# Designing a nanobody against RsfS

A surface that mixes greasy side chains with acids poses a chemical problem: a binder must cover the first without leaving the second stripped of water and short of partners. The ribosomal silencing factor RsfS from Eubacterium has such a site, with aromatic, aliphatic and acidic residues spread over strands and the neighboring helices and loops.

Target sequence: MDLISKIEMISNALEDRKGYDIKKLDVRNVSPMCDAFVIVSGSNKNQLQALCDAVEEVCSDNGIKLKEREGRAESGWILLDYSDIIVHIFSSEMREFYNLDHTWKDASIIA

Starting nanobody: QVQLVESGGGLVQPGRSLRLSCAASGYLSNIHVAAWYRQAPGKQRELVASIFLDINRGYADSVKGRFTISRDNGKNTVYLQMNSLKPEDTAVYYCNVKTDEYWGQGTQVTVSS

The two are predicted to dock like this:
Amino acid sequence: MDLISKIEMISNALEDRKGYDIKKLDVRNVSPMCDAFVIVSGSNKNQLQALCDAVEEVCSDNGIKLKEREGRAESGWILLDYSDIIVHIFSSEMREFYNLDHTWKDASIIA
Amino acid sequence: QVQLVESGGGLVQPGRSLRLSCAASGYLSNIHVAAWYRQAPGKQRELVASIFLDINRGYADSVKGRFTISRDNGKNTVYLQMNSLKPEDTAVYYCNVKTDEYWGQGTQVTVSS
Repeated sequence: MDLISKIEMISNALEDRKGYDIKKLDVRNVSPMCDAFVIVSGSNKNQLQALCDAVEEVCSDNGIKLKEREGRAESGWILLDYSDIIVHIFSSEMREFYNLDHTWKDASIIA
Repeated sequence: QVQLVESGGGLVQPGRSLRLSCAASGYLSNIHVAAWYRQAPGKQRELVASIFLDINRGYADSVKGRFTISRDNGKNTVYLQMNSLKPEDTAVYYCNVKTDEYWGQGTQVTVSS
């Protein structure tokens, strides 16, 4: 599955679980680690876990293998590393703390 | 398993600097998030600084502009440079990786006249 199709699949799963402020960033110009970020916010611990579960389910159903998971809903940041895509699931507090959206000024928004 | 050992704490006068180090026994380069927390007597542990990869850094408001987190994956080490120390910074400082998964034993920082 190509990069854009994976991003849209993940984004749709996040929307279905009421994830908000979803950002899709092409980071190939600014990161050697991956091609894209998908960044989403959740309102509470249970929603962060539900967003995480939804992404893992849709990726597993499509044969997309998780390379690494970091963090927990309790910490306010869950990171899912799918090699070419890193999914960042944040509480509002942690998203503001890290300010990933702002730090990557040359990243392209993916439609 | 990853083991973390903090060092660099001590007793210093207000306005001075300390550099904390956190040496990891595992492969730090495989870890996306590292952080420093602190716990003062009678207080809950608080997030002080965190780093994503080697460039995205977050800081608590109380330390912003004074503390700098960094990492050196070649040395498997995470650092906290603490400048302009205040008595309010007195705490045990803990290194953390994989958000809340692996913790060090802590290093005491005391800022006192």

Every structure and every effect on binding described here is computed, not measured. Residues are numbered sequentially along each chain, not by an antibody scheme. All mutations are in the binder, whose binding loops are CDR1, CDR2 and CDR3, and each mutant is made from and compared with the best design so far.

## The CDR2 and CDR3 loops

Problem: What does I55G+R57T+D100T do to predicted binding?

Solution: Predicted binding is unchanged. CDR2 loses a branched side chain and a positive charge, and CDR3 loses an acid. Neither this mutant nor the starting design can be placed reliably on the target, so there are no contacts to compare.

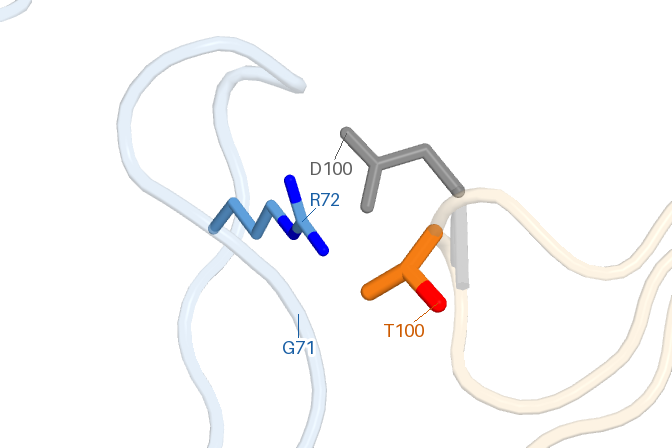
D100T near target G71 and R72, with the old side chain gray, the new one orange and target residues blue. Here and below, any dashes link polar atoms that lie close in one sampled model; some don't hold up in repeat predictions, and the text doesn't count them.

Problem: How does I51L+F52W+K98D fare?

Solution: It ranks worse. The mutations reshape an aliphatic residue and enlarge an aromatic ring in CDR2 while reversing a charge in CDR3. The binding geometry remains uncertain, leaving the cause open.

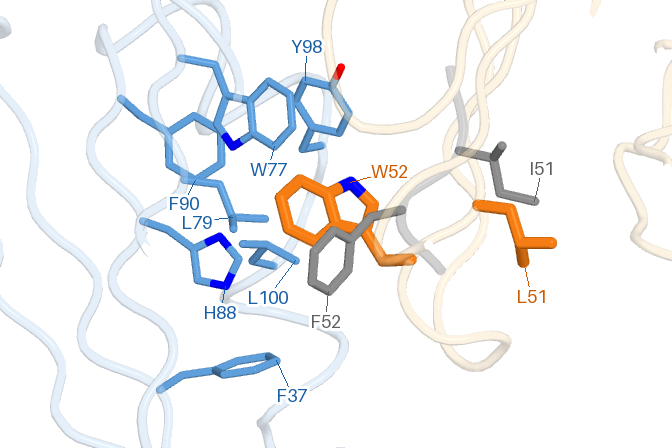
F52W and I51L with target residues including F37, W77, L79 and H88.

Problem: What about K98R alone, in CDR3?

Solution: It ranks about the same. Arginine keeps the positive charge on a broader, flatter group, and still no dependable placement emerges. The starting design stays.

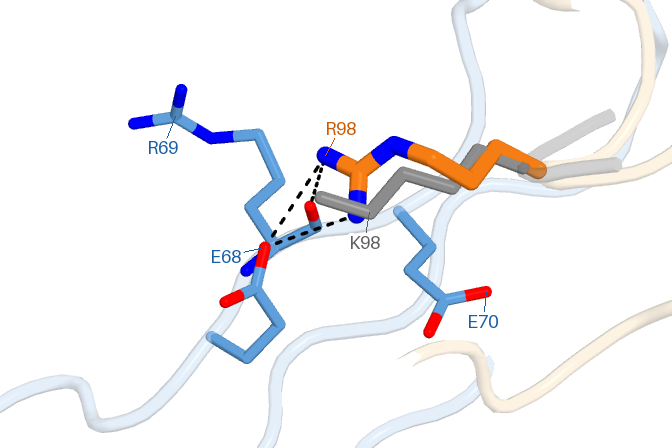
K98R beside target E68, R69 and E70.

## The acidic strands and their aromatic neighbors

Problem: What follows from H32Y+G58P+T99N, one mutation in each loop?

Solution: Predicted binding is improved, and this becomes the best design so far. The binder now has a well-defined placement. Y32 in CDR1 lies against target E68, E70, L79 and D81, hydrogen bonding to D81 and, through its backbone, to E70. P58 in CDR2 rests on target F97 and Y98, whose aromatic faces suit a proline ring. N99 in CDR3 touches target E70, G71 and W77 and hydrogen bonds to the W77 backbone. The mutations arrive together, so none can take sole credit.

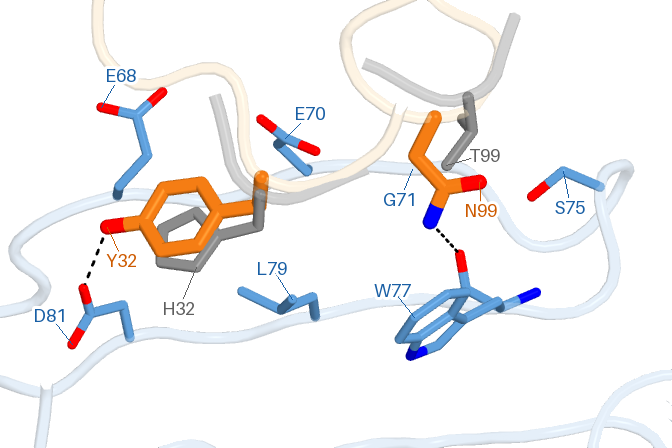
H32Y and T99N with target E68, E70, G71, W77, L79 and D81.

Problem: Where does Y32N+S50K+E101D rank?

Solution: It ranks far lower, and its placement becomes uncertain. Asparagine removes the ring at binder position 32, while a long, charged lysine replaces S50, a CDR2 residue that hydrogen bonds to target Y98. Either could matter, as could shortening E101 in CDR3, although that residue only grazes target R69.

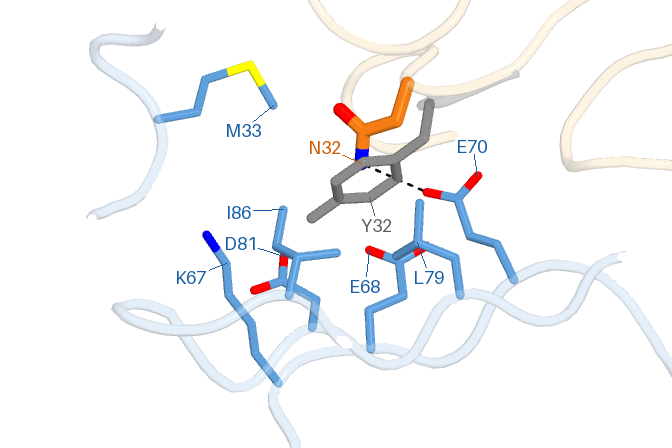
Y32N among target E68, E70, L79 and D81.

Problem: What is the effect of S50Y+N56I in CDR2?

Solution: The mutant is a poorer predicted binder. Y50 reaches target W77 and bonds to the backbone of target Y98. I56 meets target W104, giving up the asparagine's contact with target L100 and hydrogen bond to T103. Meanwhile binder F52 loses target W77, and P58 loses target F97 and Y98, suggesting that the new side chains displace useful packing.

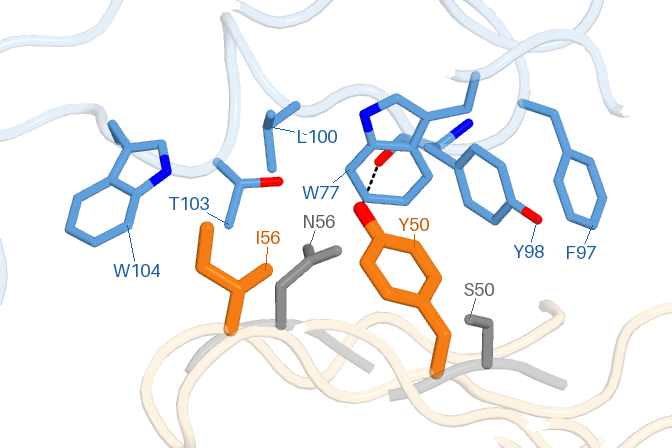
N56I and S50Y with target W77, Y98, L100, T103 and W104.

Problem: How does Y32H+F52K+N56L compare?

Solution: Predicted binding is greatly reduced, with no reliable geometry left. In the best design so far, F52 sits in a largely nonpolar pocket of target F37, W77, L79, H88 and L100. A lysine charge is plausibly costly there, but the Y32 ring and the N56 amide are lost at the same time.

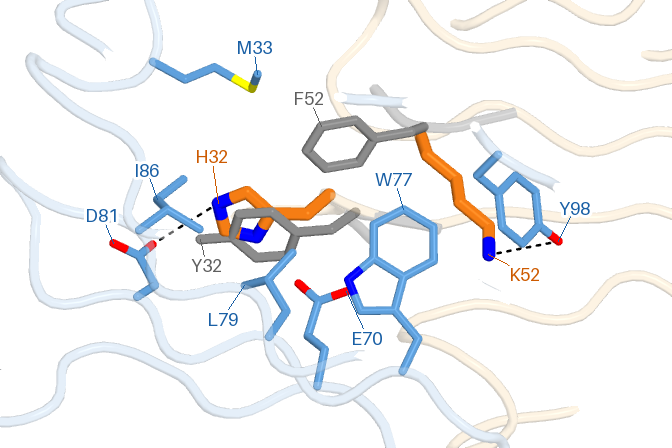
Y32H and F52K with target E70, W77, L79, D81 and Y98.

## The central strands and the adjoining loop

Problem: What does D100L in CDR3 do?

Solution: Predicted binding is unchanged, and the mutation is not kept. Leucine lies against target S75 just as aspartate does, so neither the charge nor extra nonpolar surface appears decisive here.

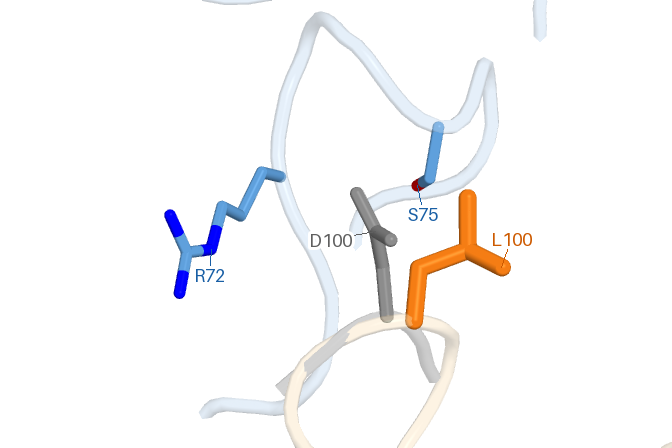
D100L near target R72 and S75.

Problem: How does Y32H+P58N fare?

Solution: It ranks lower. H32 keeps the tyrosine's partners and adds a hydrogen bond to target E70. N58 still touches target Y98 but trades packing on target F97 for a bond to its backbone, and binder S50 loses its bond to target Y98. The new polar contacts apparently fail to repay these losses.

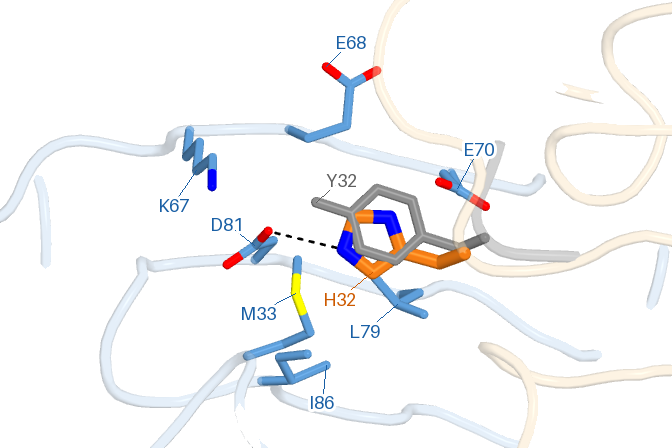
Y32H among target E68, E70, L79 and D81.

Problem: What happens with Y32L alone?

Solution: It ranks about level, so Y32 stays. Leucine keeps the backbone bond to target E70 and covers target E70, L79 and D81, but loses the E68 contact and the hydrogen bond to D81. Binder V33 and N99 now reach target L79. The tyrosine hydroxyl thus seems dispensable, perhaps because the added packing compensates.

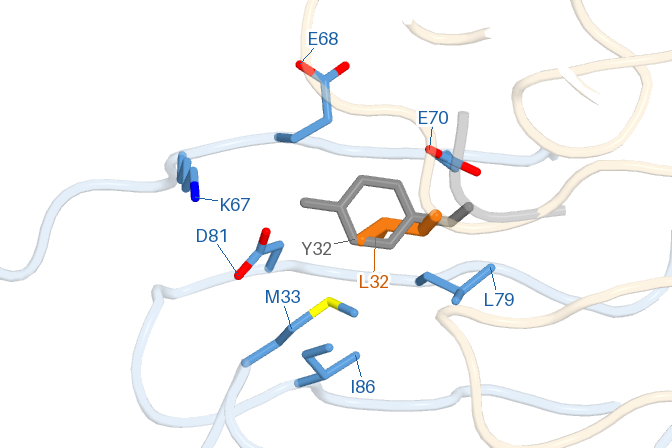
Y32L among target E68, E70, L79 and D81.

Problem: What is the effect of D100S?

Solution: The mutant is a better predicted binder and is carried forward. Serine only brushes target S75, where aspartate packs, while neighboring binder E101 gains a hydrogen bond to the backbone of target G71. Leucine also removes the charge without benefit, so the likelier explanation is that a small side chain lets CDR3 settle differently.

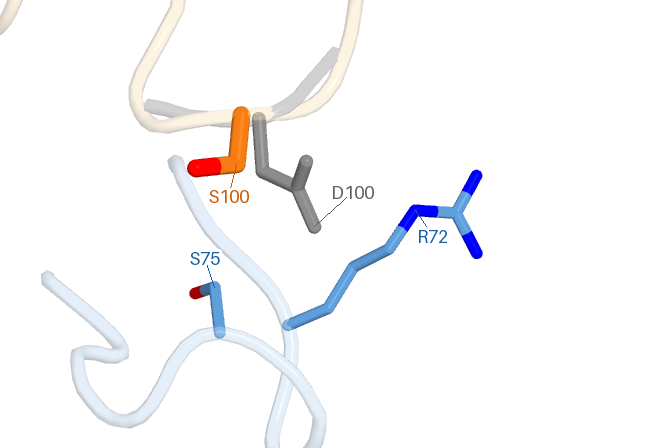
D100S near target R72 and S75.

## The aromatic patch and pocket

Problem: Where does P58K+E101Y rank?

Solution: It ranks far worse. K58 still touches target F97 and Y98, but replaces a rigid ring with a flexible, charged chain. Y101 leans on target R72 instead of bonding to G71. Elsewhere, binder Y32 gains target I86 and K98 gains a backbone bond to target G71, while binder L47 loses target M94 and binder N99 loses target E70. These mixed changes do not single out a cause.

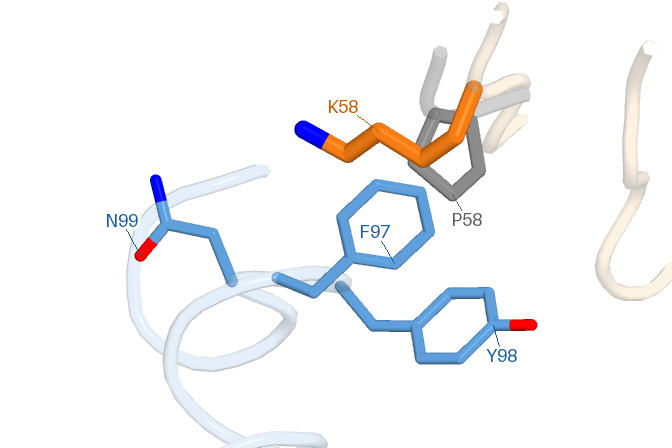
P58K beside target F97, Y98 and N99.

Problem: What does F52Y, which adds only a hydroxyl, do?

Solution: Predicted binding is sharply reduced. Y52 touches the same target pocket residues as phenylalanine and even adds a hydrogen bond to target H88, so the contacts alone do not explain the drop. Burying the hydroxyl may cost more, through lost water or crowding, than the bond returns.

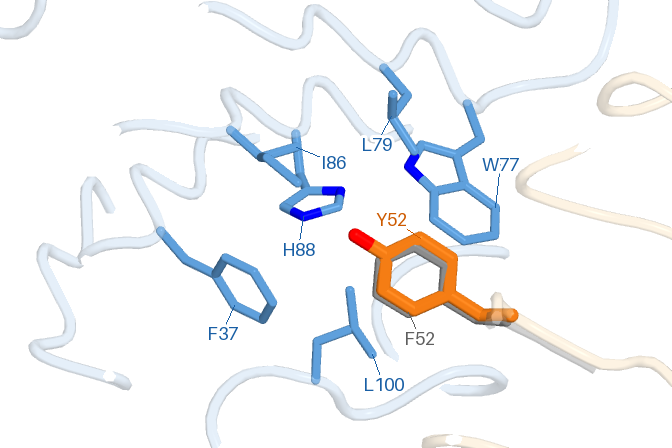
F52Y with target F37, W77, L79, H88 and L100.

Problem: How does F52Q+E101K compare?

Solution: It is a much poorer predicted binder, with no trustworthy placement. Glutamine replaces the pocket-filling ring with a polar amide, and lysine removes the carboxylate that bonds to target G71. The result fits a preference for phenylalanine, though the two effects cannot be separated.

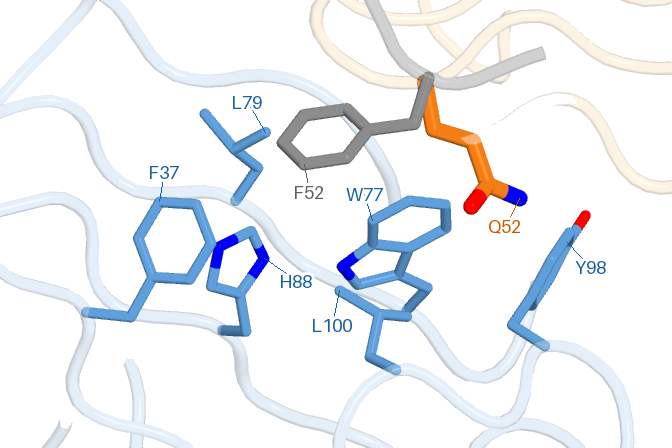
F52Q with target F37, W77, L79, H88 and L100.

## CDR1 and its neighbors

Problem: What follows from Y32H+V33L in CDR1?

Solution: The mutant ranks far lower. H32 loses target E68 but keeps the other contacts, and L33, like valine, touches target W77 and bonds through its backbone to E70. Further away, binder K98 loses its salt bridge to target E70, and binder L47 and N99 lose packing. New CDR3 backbone bonds to target G71 and R72 and an F52 contact with target W104 evidently do not compensate. The pair may shift how the whole binder sits.

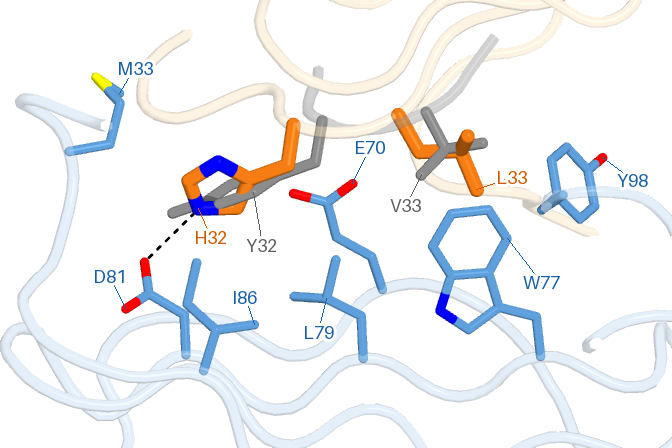
Y32H and V33L with target E70, W77, L79 and D81.

Problem: What does Y32H+I55G+N99P do?

Solution: Predicted binding is greatly reduced, and the placement is no longer dependable. Besides the change of ring in CDR1, glycine removes the side chain that rests on target W104. Proline lacks both the backbone NH and the side-chain amide with which binder N99 can bond to target E70 and W77. Any of these may contribute.

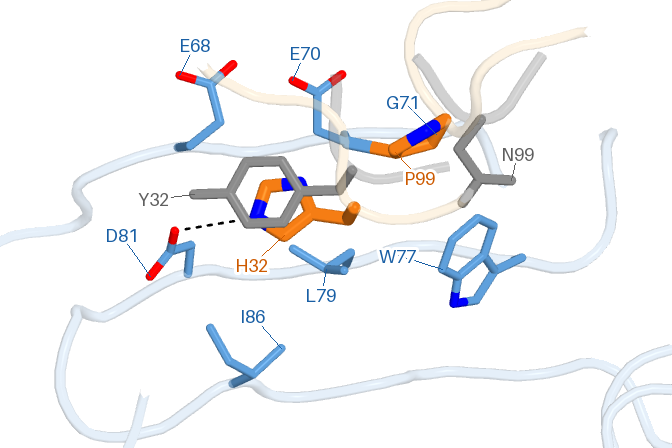
N99P and Y32H with target E68, E70, G71, W77 and D81.

Problem: How does N30K+A34S in CDR1 fare?

Solution: It ranks higher and is kept. Where N30 only skims target E70, K30 lies against target M33, plausibly using the nonpolar stem of lysine. Binder position 34 makes no lasting target contact before or after. In CDR3, K98 gains a backbone-to-backbone bond with target G71, and N99 gains target S75 while losing its packing on target E70 and its contacts with W77. Neither mutation is tested alone, so the credit stays with the pair.

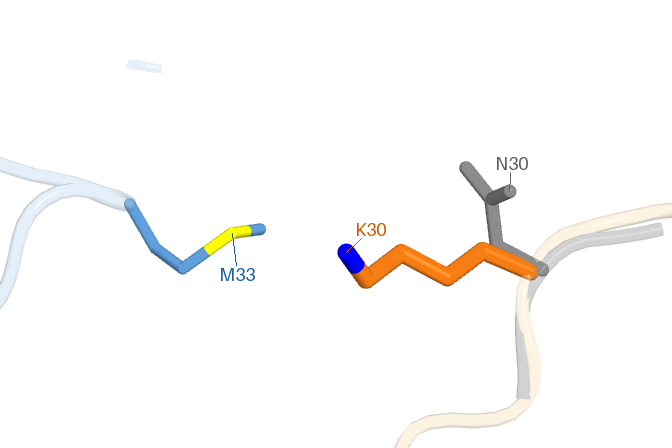
N30K beside target M33.

## The whole interface

The best design overall carries N30K+H32Y+A34S+G58P+T99N+D100S. It ranks far better than the start, and its interface is modelled with confidence.

Final sequence: QVQLVESGGGLVQPGRSLRLSCAASGYLSKIYVSAWYRQAPGKQRELVASIFLDINRPYADSVKGRFTISRDNGKNTVYLQMNSLKPEDTAVYYCNVKNSEYWGQGTQVTVSS

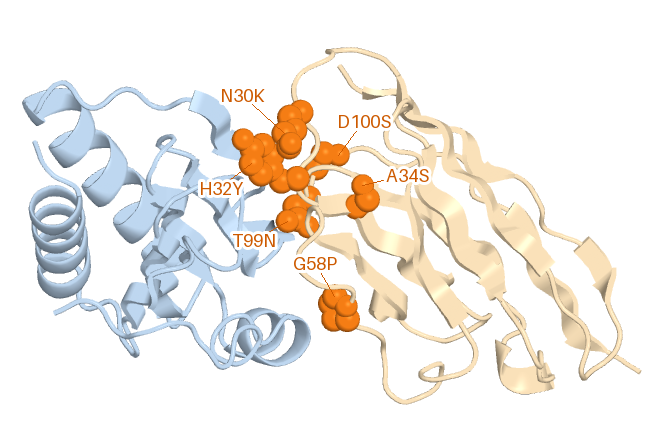
The final complex, with the target pale blue, the binder pale orange and side chains that differ from the start as orange spheres.

The predictions favor a nonpolar anchor with polar contacts around it. The clearest preference is for phenylalanine at binder position 52, in the pocket of target F37, W77, L79, H88 and L100. Position 32 accepts tyrosine or leucine over target L79, with its backbone bonded to target E70. At binder position 100, small serine is preferred to aspartate or leucine.

Other preferences rest on combined mutations or on the final model and are less certain. They include a small S50 and a rigid P58 against target Y98, nonpolar I55 on target W104, framework L47 on target M94 and F97, and K30 on target M33. Positively charged K98 pairs with target E68 and E70, while the CDR3 backbone bonds to target G71 and R72.

The predictions disfavor a polar group in the pocket, even a single hydroxyl. Mutants that put bulk at binder position 50, replace P58, restore H32 or put proline at 99 also rank lower, though always alongside other mutations. An added hydrogen bond is no guarantee of better predicted binding, especially if it disturbs packing that already fits.